The starting design is a 68-residue minibinder that lays two helices against a tail assembly chaperone protein from an unclassified Caudoviricetes phage.

Target: MVILNLDKPRELKFSHKAMRQFCALTKTSVPELREAVQRYDLMATAVYCMLAAQDSSLTPNQVEDMLDELPVLEVYTKAVEAVSEALQGDEDAKEAPENEEENPPAAAGAGKEA

Starting binder: SDSPLARVLRPAEPRLRALLARGPEVSPRKARNARKNLVEIYKHLEKEAPPEEREELARKRLEAARQI

Binder helix 1 runs from the target's Gln38, Tyr40 and Tyr76 to its acidic Glu64 and Asp68, while helix 2 meets the target from Glu69 to Leu73. Every structure and binding outcome here is predicted by computer, not measured. Each mutant is built on and compared with the reference, the best design so far, and substitutions always name binder residues.

Q: What does V8M/R15I do in helix 1?

A: It is predicted to be severely deleterious, with no reliable binding pose. Val8 sat among the target's Gln38, Tyr40, Met43 and Tyr76, and Arg15 formed a salt bridge with target Glu64. Isoleucine cannot supply that charge, though either substitution may be responsible.

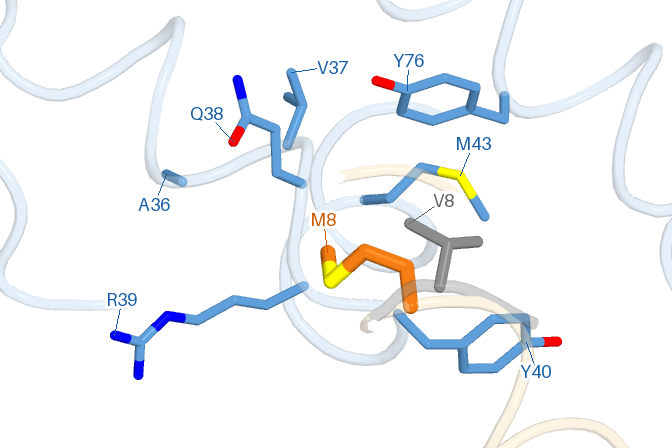
V8M overlaid on the earlier pose near target Gln38, Tyr40, Met43 and Tyr76, with the old side chain gray, the new orange and target residues blue. Only one of the repeated predictions is pictured each time, with dashes for its possible hydrogen bonds; some don't hold up in repeat predictions, and the text doesn't count them.

Q: How about L5E/L19F?

A: This pair is predicted to be highly damaging, and its placement is uncertain. Leu5 rested on the target's Leu73 and Tyr76, and Leu19 on its Asp68. Putting a carboxylate against that nonpolar patch is plausibly costly.

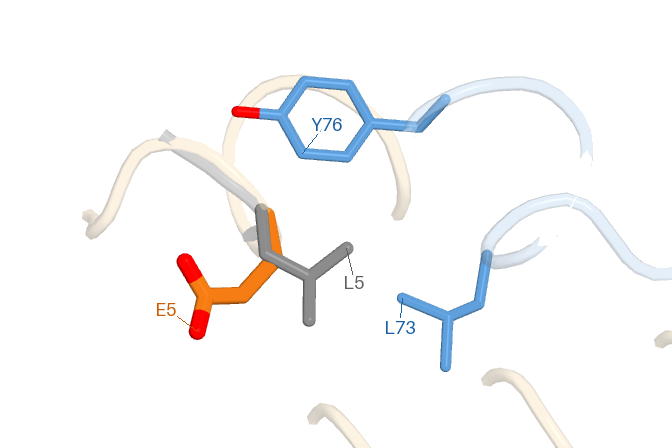
L5E overlaid on the earlier pose beside target Leu73 and Tyr76.

Q: What comes of adding two aromatic rings with V8F/L16F?

A: The mutant is predicted to be beneficial and becomes the reference. Phe8 keeps valine's partners, adds the target's Arg39 and Val72, and makes a backbone-to-backbone hydrogen bond with its Gln38. Residue 16 trades target Asp68 for Val72, a more natural hydrophobic partner. Better packing probably outweighs the contacts lost at binder Pro11 and Ala12.

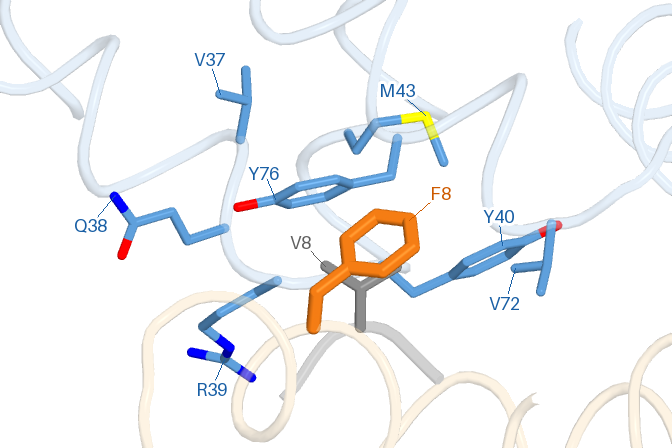
V8F among target Gln38, Arg39, Tyr40, Met43, Val72 and Tyr76.

Q: What happens with R15H/R17Q/L19I?

A: All three carry forward, as the set is predicted to be advantageous. Arg15 had been forming salt bridges with the target's Glu64 and Asp68. His15 instead lies against target Tyr40 and Glu64 and hydrogen-bonds to Asp68, which also gains a salt bridge from binder Lys30. Ile19 stays on Asp68, and residue 17 has no lasting contact either way. The ring may suit this mixed aromatic and acidic site.

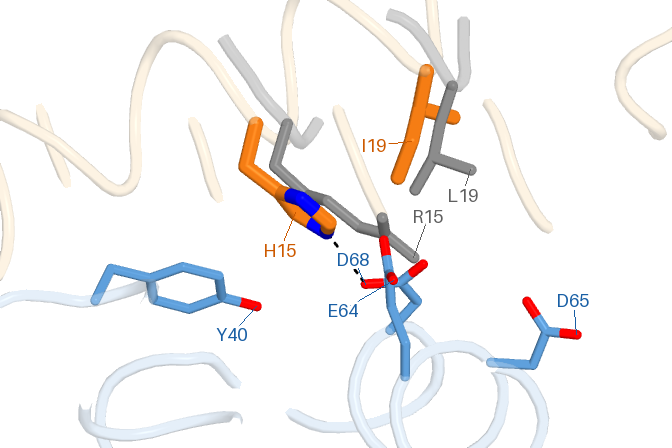
R15H and L19I near target Tyr40, Glu64, Asp65 and Asp68.

Q: And K36L/E40A/H44N/P50S, in helix 2 and a loop?

A: These are predicted to be beneficial, giving a new reference. Binder residues 36 and 50 make no persistent target contact, residue 40 still only grazes target Leu73, and Asn44 touches it less than histidine did. The contacts do not explain the gain.

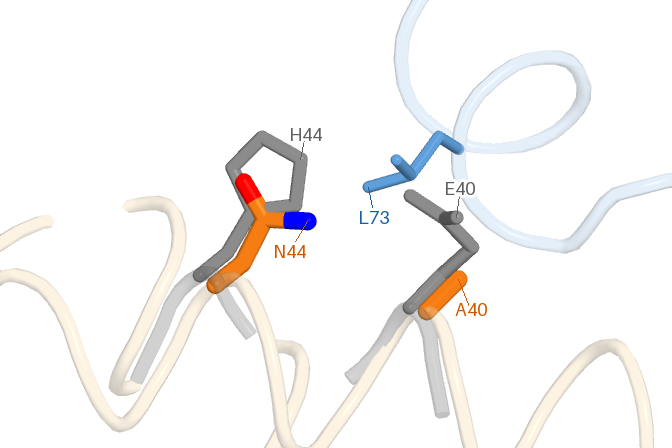
H44N and E40A beside target Leu73.

Q: How does F16W/I41V compare?

A: It is predicted to be deleterious. Trp16 keeps target Val72 and reaches Asp68, but binder Ile19 loses that aspartate, and the shorter Val41 scarcely reaches Val72, where isoleucine packed. Crowding at one site or loosening at the other could be the cause.

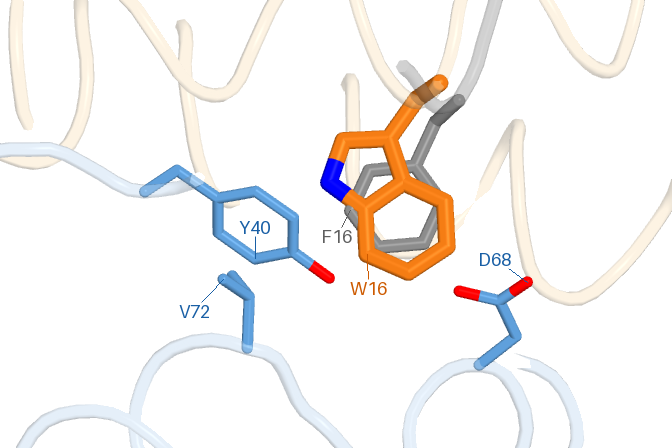
F16W near target Tyr40, Asp68 and Val72.

Q: What should we expect from F8Y/L9Q/F16L/A40V?

A: The combination is predicted to be very damaging, and no dependable pose emerges. It alters Phe8 in its pocket, Phe16 on target Val72, and both Leu9 and Ala40 near target Leu73. The cost cannot be pinned on any one substitution.

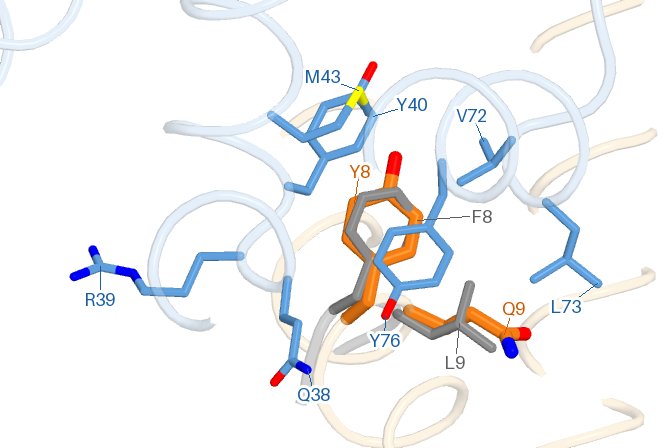
F8Y and L9Q near target Tyr40, Met43, Val72, Leu73 and Tyr76.

Q: Where does R7P/F16Y/N33F/I41L lead?

A: It is predicted to be strongly deleterious. Pro7 and Phe33 give up hydrogen bonds to the target's Gln38 and Glu69, respectively, and Phe8 loses its backbone bond to Gln38. Tyr16 stays on target Val72, but Leu41 leaves it. Proline, lacking an amide hydrogen, may also distort helix 1.

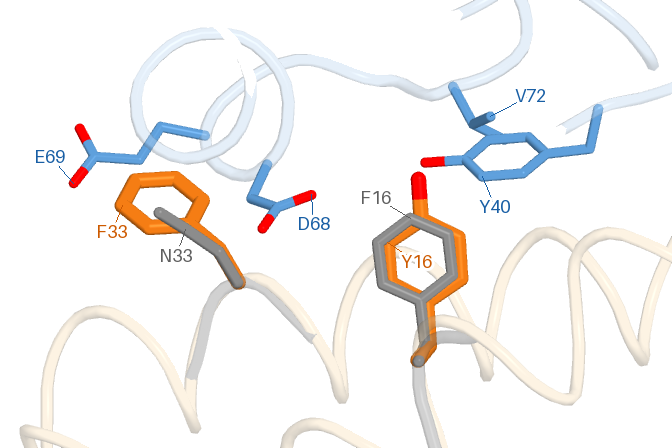
F16Y and N33F near target Tyr40, Asp68, Glu69 and Val72, with the old binder overlaid on the new pose.

Q: What about P4E/F16S/I19L/K30A?

A: This mutant is predicted to be damaging. Glu4 only brushes target Gln38, where proline packed, Ser16 falls short of target Val72, and Ala30 forfeits salt bridges to target Asp65 and Asp68. Leu19 still meets Asp68. Binder Arg7, Asn33 and Asn37 each lose a hydrogen bond, and new contacts from Arg29 and Asn33 apparently fail to compensate.

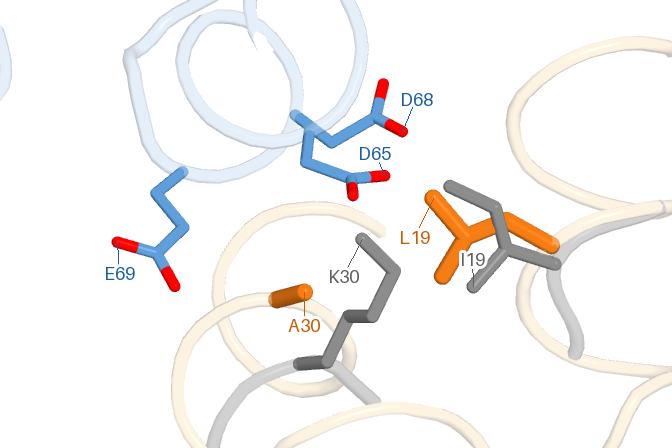
K30A and I19L near target Asp65, Asp68 and Glu69.

Q: How does R7L/F8M/N33K/N44K fare?

A: The set is predicted to be deleterious. Met8 retains the backbone bond and all of phenylalanine's partners except target Arg39, while Lys44 settles against target Leu73. However, Leu7 and Lys33 drop the hydrogen bonds to target Gln38 and Glu69, which may account for the decline.

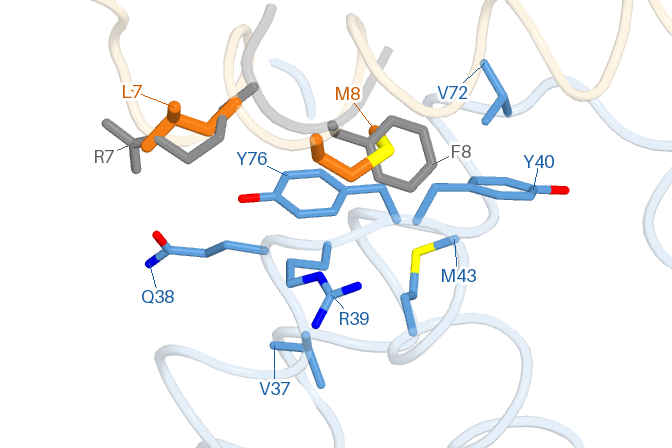
F8M and R7L near target Gln38, Arg39, Tyr40, Met43 and Tyr76.

Q: What is the effect of P4R/F8I/F16T/K30V?

A: It is predicted to be severely damaging, with no trustworthy pose. Pro4, which lay on target Gln38, is replaced, both interface phenylalanines shrink, and Lys30's charge is gone. Weakening hydrophobic and ionic contacts together is a likely explanation.

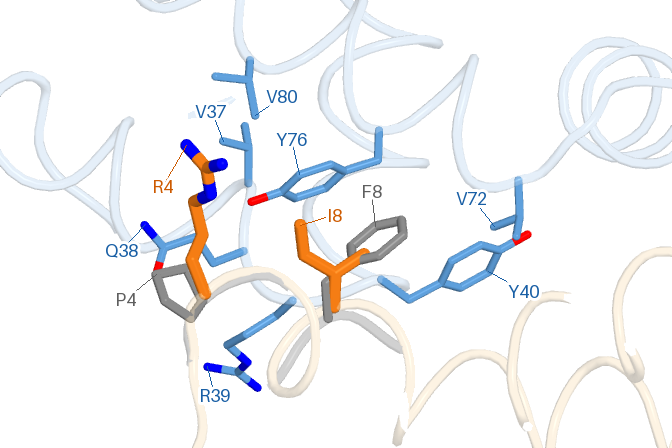
F8I and P4R overlaid on the earlier pose near target Gln38, Tyr40, Val72 and Tyr76.

Q: And if the substitutions are F8I/A12R/R29V/N37T?

A: They are predicted to be highly deleterious, leaving the binding mode unresolved. Besides removing Phe8's ring, they put a long side chain where Ala12 nestled against target Tyr40. They also replace Arg29, paired with target Glu69, and Asn37, bonded to the backbone of target Leu70 and Val72. Any of these could contribute.

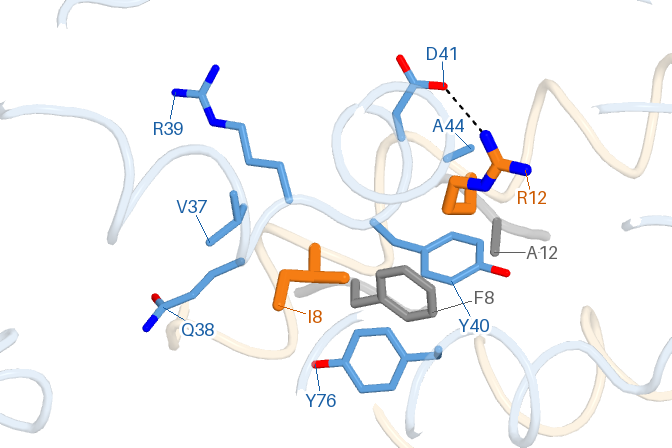
F8I and A12R near target Gln38, Arg39, Tyr40 and Tyr76.

Q: What follows from A12D/F16Y/I19S/K30N?

A: The mutant is predicted to be very damaging and cannot be placed with confidence. Asp12 brings charge to where alanine met target Tyr40, and Tyr16 adds a hydroxyl near target Val72. Ser19 and Asn30 remove bulk and positive charge beside target Asp68. The binder probably matches this acidic surface less well.

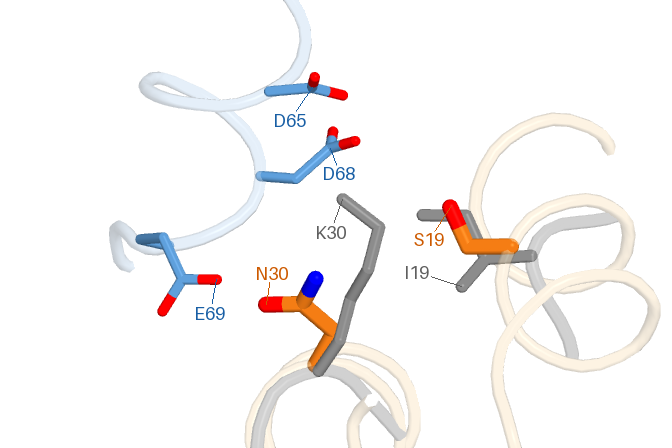
K30N and I19S overlaid on the earlier pose near target Asp65, Asp68 and Glu69.

Q: What do we get from F8Y/L9K/P11S/R29E?

A: This is predicted to be roughly neutral, so the reference stays. In a shifted pose, Tyr8 keeps most of the pocket contacts and hydrogen-bonds to target Val72's backbone. Ser11 meets target Arg39 and bonds to Tyr40's backbone. Meanwhile, Lys9 leaves target Leu73, and binder residues 29 and 33 lose their polar links to target Glu69. Gains seem to offset losses, so tyrosine at position 8 can be accommodated.

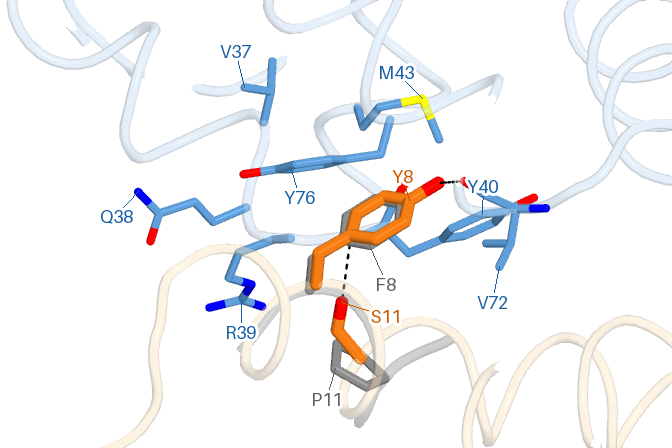
F8Y and P11S near target Gln38, Arg39, Tyr40, Val72 and Tyr76.

Q: How does L5M/I19G turn out?

A: It is predicted to be deleterious. Met5 covers target Leu73 and Tyr76 as leucine did, but Gly19 no longer touches target Asp68, and binder Lys30 loses its salt bridge there. Glycine, which also tends to destabilize helices, is the likelier cause.

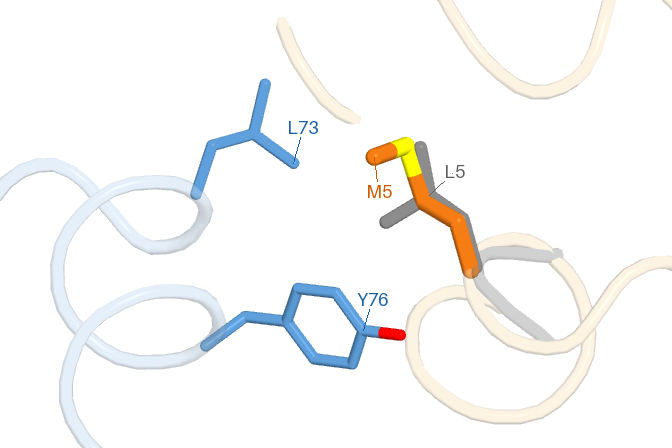
L5M beside target Leu73 and Tyr76.

Q: What results from L9T/A12V/H15W/N37H?

A: These are predicted to be strongly damaging, and no credible pose is found. Leu9 on target Leu73 is shortened, Ala12 and His15 beside target Tyr40 both grow, and Asn37's amide is removed. Crowding and lost hydrogen bonds are both plausible reasons.

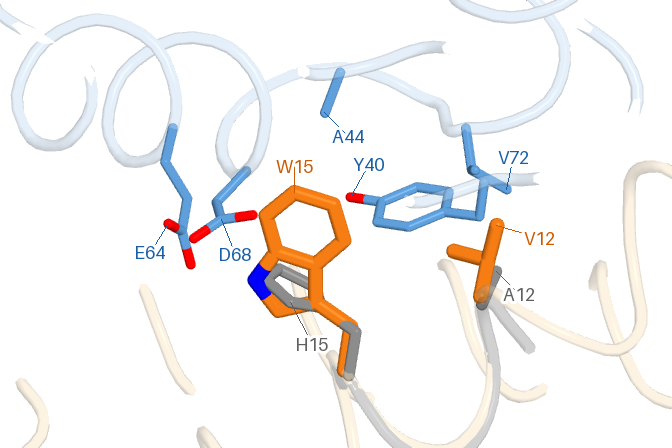
H15W and A12V overlaid on the earlier pose near target Tyr40, Glu64, Asp68 and Val72.

The best design overall combines V8F/L16F, R15H/R17Q/L19I and K36L/E40A/H44N/P50S. It is predicted to bind far better than the start, with a confidently modelled interface.

Final binder: SDSPLARFLRPAEPHFQAILARGPEVSPRKARNARLNLVAIYKNLEKEASPEEREELARKRLEAARQI

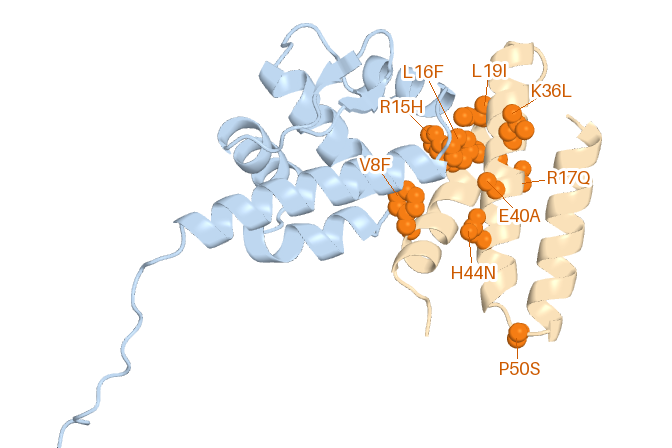
The final complex, with the target pale blue, the binder pale orange and side chains that differ from the start as orange spheres.

What does this target want? Since substitutions always came in groups, single-position preferences are inferences. The predictions favor an aromatic ring at binder position 8, among the target's Tyr40, Met43, Val72 and Tyr76. Around it, they favor binder Phe16 and Ile41 on target Val72, leucines at 5 and 9 on target Leu73, and a small residue at 12 against target Tyr40.

Along the target's acidic stretch from Glu64 to Glu69, they favor binder His15, Ile19, and the positive Arg29 and Lys30, though loss of Arg29 can be offset. Binder Arg7, Asn33 and Asn37 supply hydrogen bonds worth keeping.

The predictions argue against an acid at binder position 5, proline at 7, isoleucine at 8, larger residues at 12, very small ones at 16 or 19, and removing the charge at 30.